Researcher: The binder covers a glutamate-rich surface of a NUDIX domain-containing protein from Bacilli: a helix bearing Glu63, Ile66, Arg67, Tyr70 and Glu71, plus neighbouring strands and loops.
The target is MLSFKDQHSVDVQLSFKKHSFALKPEHVLVVVLNNGNWLMTNHPTRGTEYPGGKVEKGESLEEAAIRETYEETGVVLKDLKWIAEYIVYTEEPFCKAVFTGKVERIEECPVSYETDGLFWLPVEEFGNEKNLSFHMMDEGMEAIRKKVIELEGERNN
The starting design, an 89-residue minibinder, is NNAGLNGSEAIFAEFLYNLVERLVKRLIAEAERGEINARELGRELRRAQKLFAHGVRMGYFNAAQIAELERLLERLEAAFREEEAREAQ

Modeller: It meets that surface with two helices and a loop. All structures and outcomes here are computed, not measured. Each trial is compared with the parent, the best design so far.

Researcher: Binder Arg22 forms a salt bridge with target Glu63 and lies against Gly58. Binder Arg47 bridges to Glu56 and Glu71, near Arg67. Would Arg22Gln with Arg47Tyr be a step backward?

Modeller: Yes, predicted binding worsens greatly, and no reliable pose emerges. Removing two positive charges from an acidic surface is the likely cause, though their shares can't be separated.

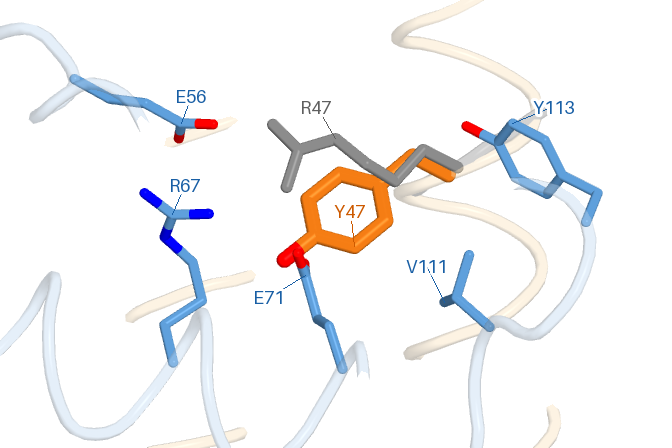
Arg47Tyr overlaid on the parent's pose near target Glu56, Arg67 and Glu71, with the old side chain gray, the new one orange and target residues blue. Dashes in these pictures mark polar contacts in a single prediction; the text follows the consensus of the predictions, so the two can differ.

Researcher: Tyr60, in the binder's loop, hydrogen-bonds to target Arg105 and Glu107 and rests on the latter. Would Tyr60Arg be preferred?

Modeller: No, the parent is predicted to bind far better. Arginine pairs with Glu107 but brings its charge close to Arg105. A neutral hydroxyl probably suits this mixed pair better.

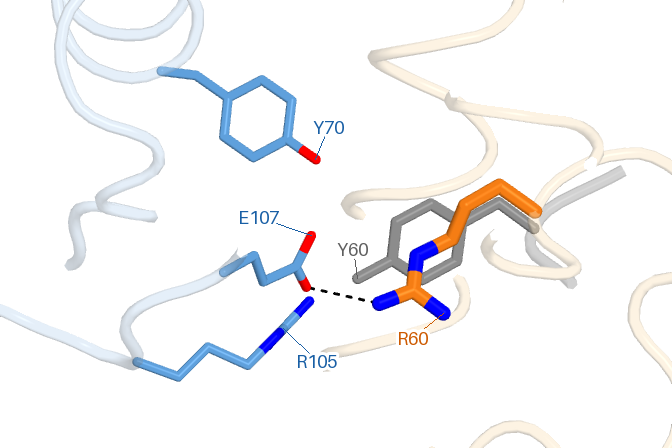
Tyr60Arg beside target Tyr70, Arg105 and Glu107.

Researcher: Met58, on the binder's second helix, sits against target Glu107. Would Met58Phe bind weaker or stronger?

Modeller: Weaker, most likely. The ring loses that contact and only grazes Glu108, perhaps because it can't bend into place as methionine does.

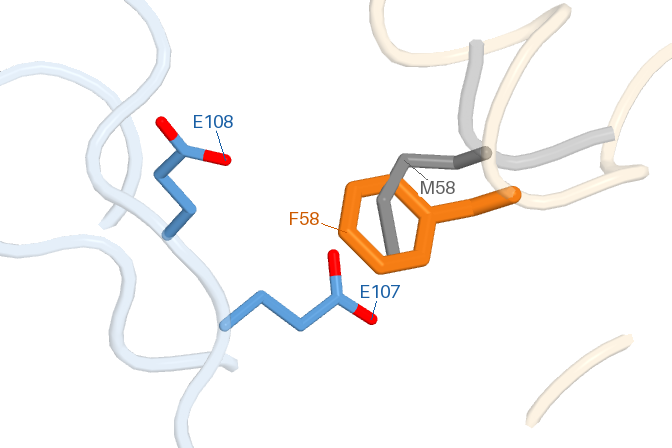
Met58Phe beside target Glu107 and Glu108.

Researcher: Binder Glu35, in a loop, and Arg43, on the second helix, have no lasting target contact. Predict the consequence of Glu35Tyr with Arg43Met.

Modeller: Probably no change in engagement. Neither replacement settles against the target either.

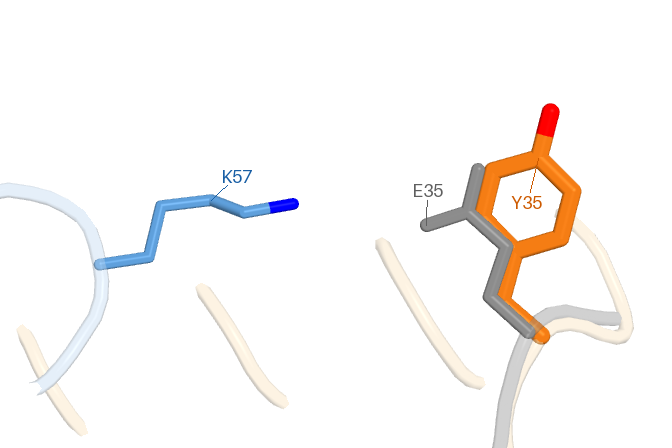
Glu35Tyr with target Lys57.

Researcher: Leu23, on the binder's first helix, just brushes target Glu56. Does Leu23Phe, together with Arg43Tyr, make a weaker binder?

Modeller: Yes, a weaker one in the prediction. Phe23 still only brushes Glu56, Tyr43 finds no steady partner, and binder Arg22 comes away from target Gly58. The ring may disturb its neighbour, but neither edit is isolated.

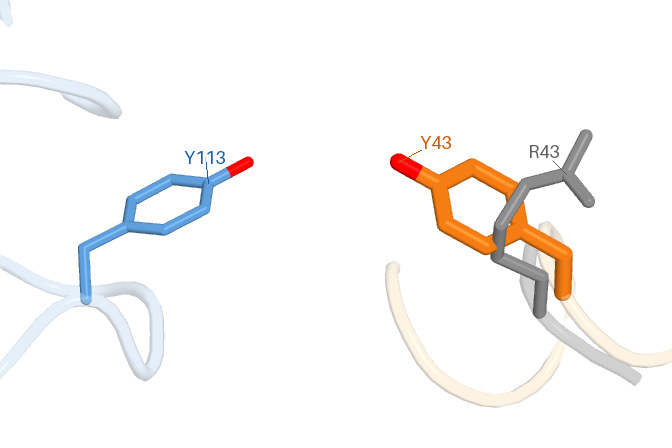
Arg43Tyr with target Tyr113.

Researcher: On the binder's second helix, Glu44 is near the like-charged target Glu56, and Lys50 skims Pro110 and Val111. Would Glu44Trp with Lys50Leu be a step backward?

Modeller: Yes, a large predicted one, leaving no dependable pose. The old contacts don't explain it, since removing a repulsion looks helpful. Added bulk or exposed hydrophobic surface might be responsible.

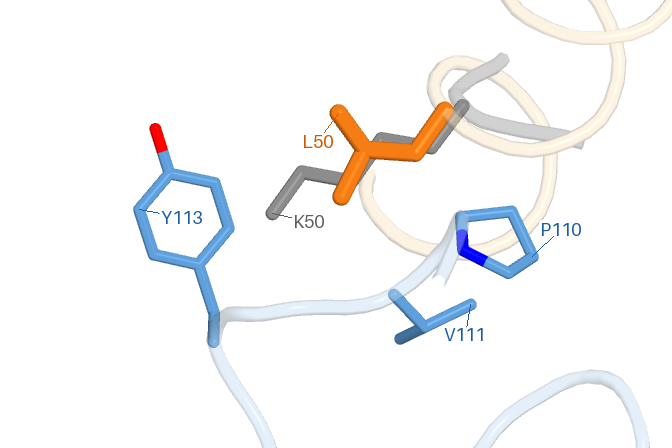
Lys50Leu near target Pro110, Val111 and Tyr113.

Researcher: Binder Arg57, on the same helix, hardly reaches target Glu108. Would Arg57Lys be preferred?

Modeller: No, neither is expected to bind better. Lysine forms a salt bridge with Glu108, but a pair at the edge, probably exposed to water, may be worth little. The parent stays.

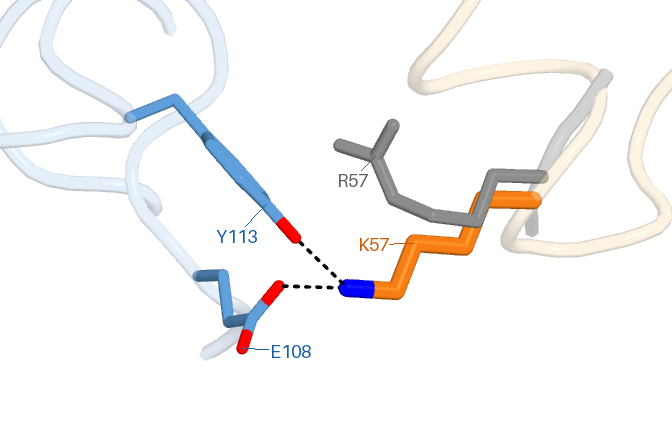
Arg57Lys near target Glu108 and Tyr113.

Researcher: Phe12, on the binder's first helix, nestles against target Tyr70 and Val76. Would Phe12Tyr, combined with Arg43Tyr at that noncontacting position, bind weaker or stronger?

Modeller: Far weaker, most likely, with no trustworthy pose. Burying a hydroxyl in a hydrophobic patch could be costly, although a contribution from Tyr43 can't be excluded.

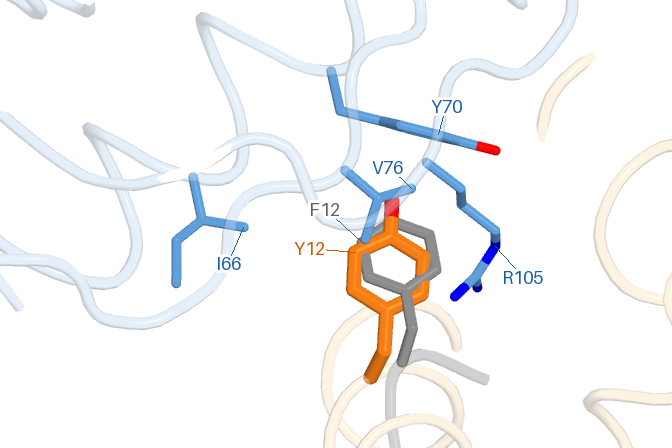
Phe12Tyr among target Ile66, Tyr70, Val76 and Arg105.

Researcher: Binder Arg47 pairs with target Glu56 and Glu71. Predict the consequence of Arg47Lys.

Modeller: Probably much weaker engagement. Lysine keeps both salt bridges and stays near Arg67, while binder Leu51 loses touch with target Val111. That hardly explains so large a drop. Arginine's longer reach and broader hydrogen bonding may matter beyond its charge.

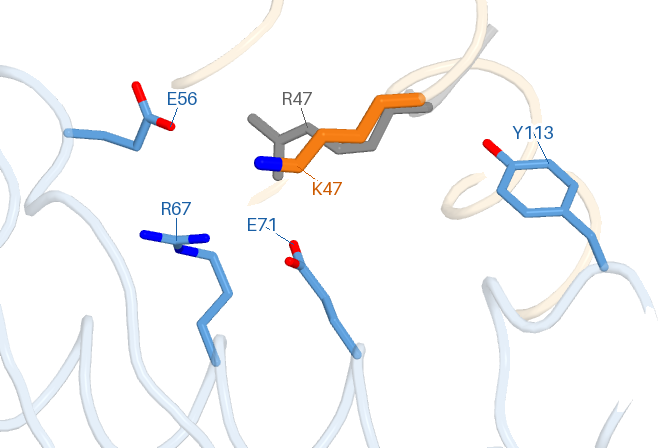
Arg47Lys among target Glu56, Arg67, Glu71 and Tyr113.

Researcher: The same arginine also sits close to the positive target Arg67. Does Arg47Glu weaken the binder?

Modeller: Yes, it is predicted to be far weaker, and can't be placed with confidence. Repulsion from Glu56 and Glu71 presumably outweighs any attraction to Arg67.

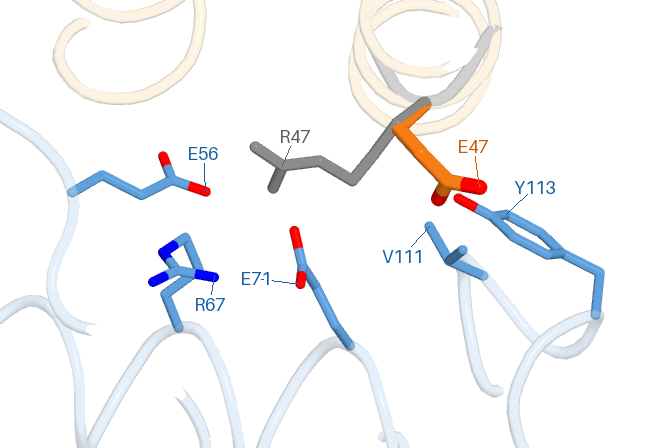
Arg47Glu overlaid on the parent's pose near target Glu56, Arg67 and Glu71.

Researcher: Arg26, on the binder's first helix, bridges to target Glu56 and leans on Lys57. Would Arg26Tyr be a step backward?

Modeller: Yes, computed binding worsens sharply. Tyrosine keeps the Lys57 contact but loses the salt bridge. This parent may need that charge near Glu56, or the ring may fit poorly.

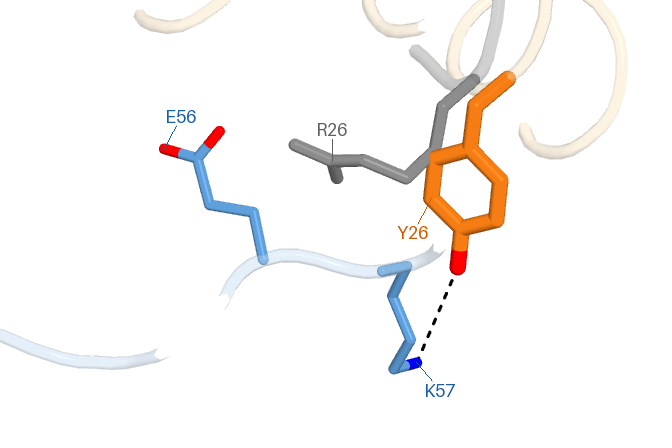
Arg26Tyr beside target Glu56 and Lys57.

Researcher: Binder Arg26 has those contacts, and Tyr60 has its hydrogen bonds to target Arg105 and Glu107. Would Arg26Gln with Tyr60Met be preferred?

Modeller: No, the prediction strongly favors the parent. Gln26 keeps only Lys57, and Met60 merely grazes Tyr70 and Glu107. Binder Phe15 also loses target Arg67, and binder Leu51 loses Pro110. Both edits remove polar links, so either could be responsible.

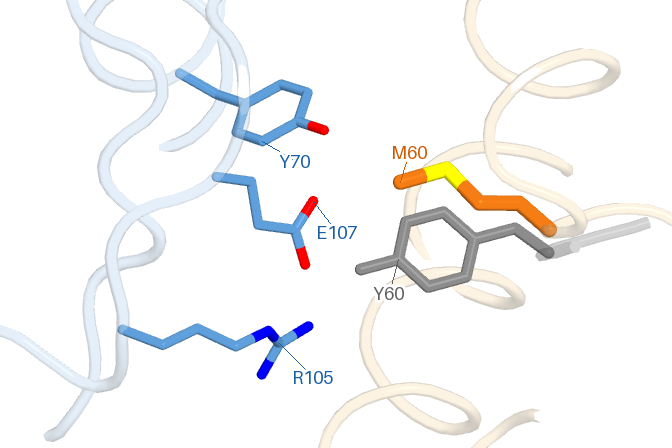
Tyr60Met beside target Tyr70, Arg105 and Glu107.

Researcher: Phe15, on the binder's first helix, lies across target Glu63, Ile66 and Arg67. Would Phe15His bind weaker or stronger?

Modeller: Much weaker, most likely, and the pose becomes uncertain. A smaller, more polar ring probably covers Ile66 and the carbon stems of its charged neighbours poorly.

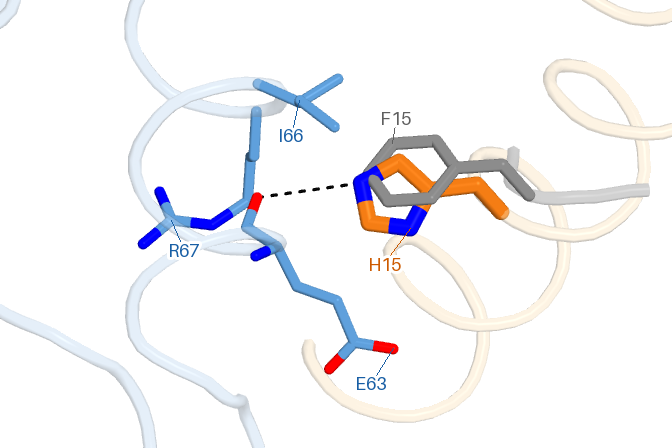
Phe15His beside target Glu63, Ile66 and Arg67.

Researcher: Binder Arg22 touches target Gly58 and pairs with Glu63, while Leu23 brushes Glu56. Predict the consequence of Arg22Lys with Leu23Ala.

Modeller: Probably far weaker engagement. Lys22 keeps Glu63 but loses Gly58, and Ala23 has no steady contact. Binder Arg26 gains a hydrogen bond to the backbone of target Lys57, while binder Phe15 leaves Arg67. The two shorter side chains may fit this loop less closely.

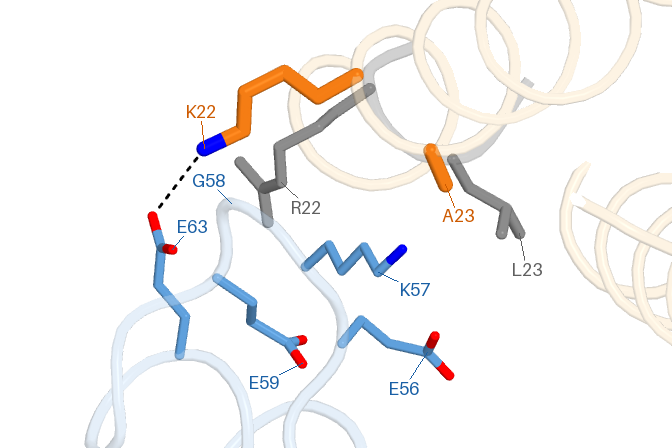
Arg22Lys and Leu23Ala near target Glu56, Lys57, Gly58, Glu59 and Glu63.

Researcher: Leu51, on the binder's second helix, makes hydrophobic contact with target Pro110 and Val111. Does Leu51Arg make a weaker binder?

Modeller: Not weaker; the prediction is stronger. Arg51 bridges to target Glu56 and Glu71, despite nearby Arg67. Binder Leu19 gains contact with Glu59 and Glu63, and Leu23 settles against Glu56. Meanwhile binder Arg26 gives up Glu56, Arg47 gives up Glu71, and Phe15 loses Arg67. Position 51 seems well placed to serve both glutamates. This variant becomes the parent.

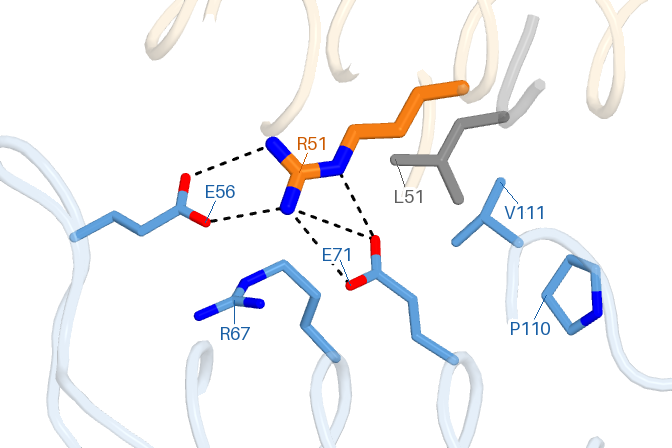
Leu51Arg among target Glu56, Arg67, Glu71, Pro110 and Val111.

Researcher: Binder Tyr60 still hydrogen-bonds to target Arg105 and Glu107. Would Tyr60Trp be a step backward?

Modeller: Yes, predicted binding falls steeply. Tryptophan rests on Tyr70 and Glu107 but makes neither hydrogen bond. Binder Ser8 loses its bond to Arg105, binder Glu9 nears the like-charged Glu107, and Met58 picks up Glu108. Like arginine and methionine, it lacks the hydroxyl this site seems to favor.

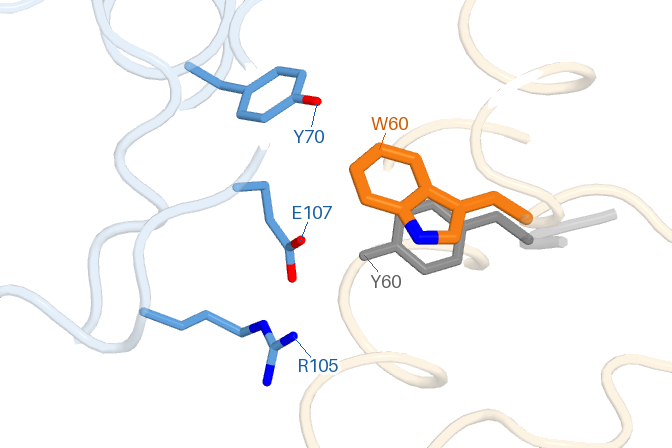
Tyr60Trp beside target Tyr70, Arg105 and Glu107.

Researcher: Binder Arg26 now lies against target Lys57 and Gly58, and binder Arg57 skims Pro110. Would Arg26Ala with Arg57Lys be preferred?

Modeller: Yes, it is expected to bind better, and both edits carry forward. Ala26 still touches target Lys57, binder Lys57 has no steady contact, and binder Leu23 gains Gly58 and Glu59. With Arg51 serving Glu56, a small residue at 26 may let the helix sit closer. Arg57Lys alone made no difference earlier, which points toward alanine, but neither edit is isolated in this parent.

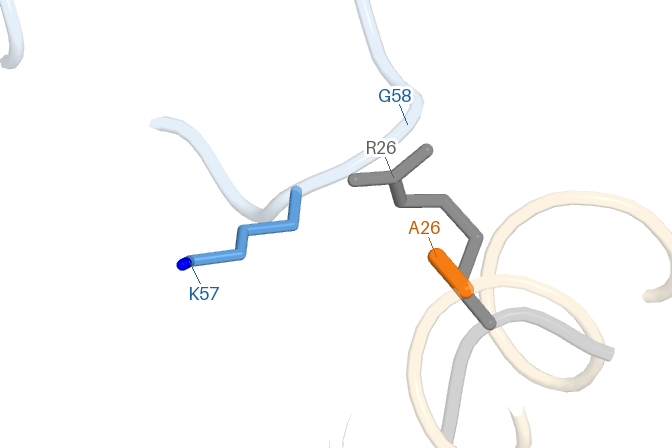
Arg26Ala beside target Lys57 and Gly58.

Researcher: Binder Arg47 now pairs with target Glu56 and Glu114. Would Arg47Asp bind weaker or stronger?

Modeller: Weaker, most likely. Aspartate holds no steady contact, binder Ser8 rests less closely on target Glu104, and binder Leu23 leaves Gly58. A short acid presumably can't replace those salt bridges. The drop is milder than with glutamate, perhaps cushioned by Arg51, though the parents differ.

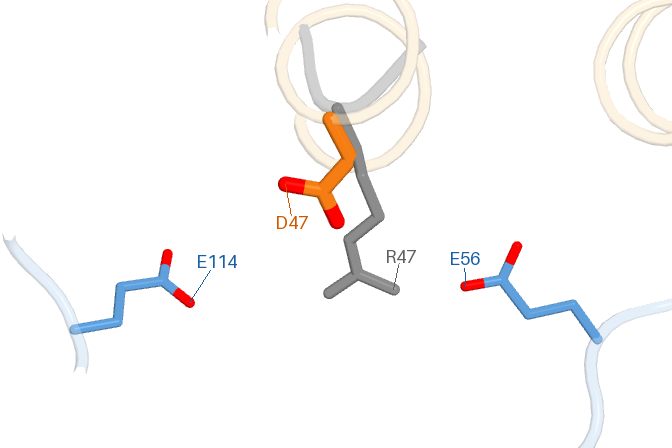
Arg47Asp near target Glu56 and Glu114.

Researcher: Which design is best overall?

Modeller: The one carrying Arg26Ala, Leu51Arg and Arg57Lys, which has a confidently modelled interface and is predicted to bind better than the start.
Its sequence is NNAGLNGSEAIFAEFLYNLVERLVKALIAEAERGEINARELGRELRRAQKRFAHGVKMGYFNAAQIAELERLLERLEAAFREEEAREAQ

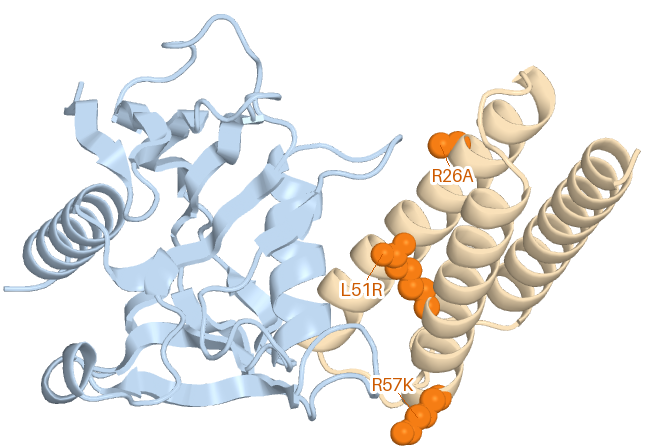
The whole final complex, with the target pale blue, the binder pale orange and side chains that differ from the start as orange spheres.

Researcher: What does this target want from a binder?

Modeller: The predictions favor arginines facing its glutamates: binder Arg51 for Glu56 and Glu71, Arg47 for Glu56 and Glu114, and Arg22 for Glu63 and the Gly58 backbone, though position 22 never changes alone.

They also favor hydrophobic cover, with binder Phe12 on target Tyr70 and Val76, Phe15 on Glu63 and Ile66, and Leu19 and Leu23 along the target's helix and adjoining loop. Binder Tyr60 supplies a hydroxyl for Arg105 and Glu107, beside a flexible Met58. Binder Ser8 and His54 add hydrogen bonds and Glu30 pairs with target Lys57, but no edit tests these. Position 26 can be small once Arg51 is present.

The predictions argue against acids or lysine at binder position 47, more polar rings at 15 and possibly 12, aromatic bulk at 26 or 58, and replacing Tyr60. Keeping a charge or adding a contact is no guarantee, since the side chain's shape and its neighbours appear to matter too.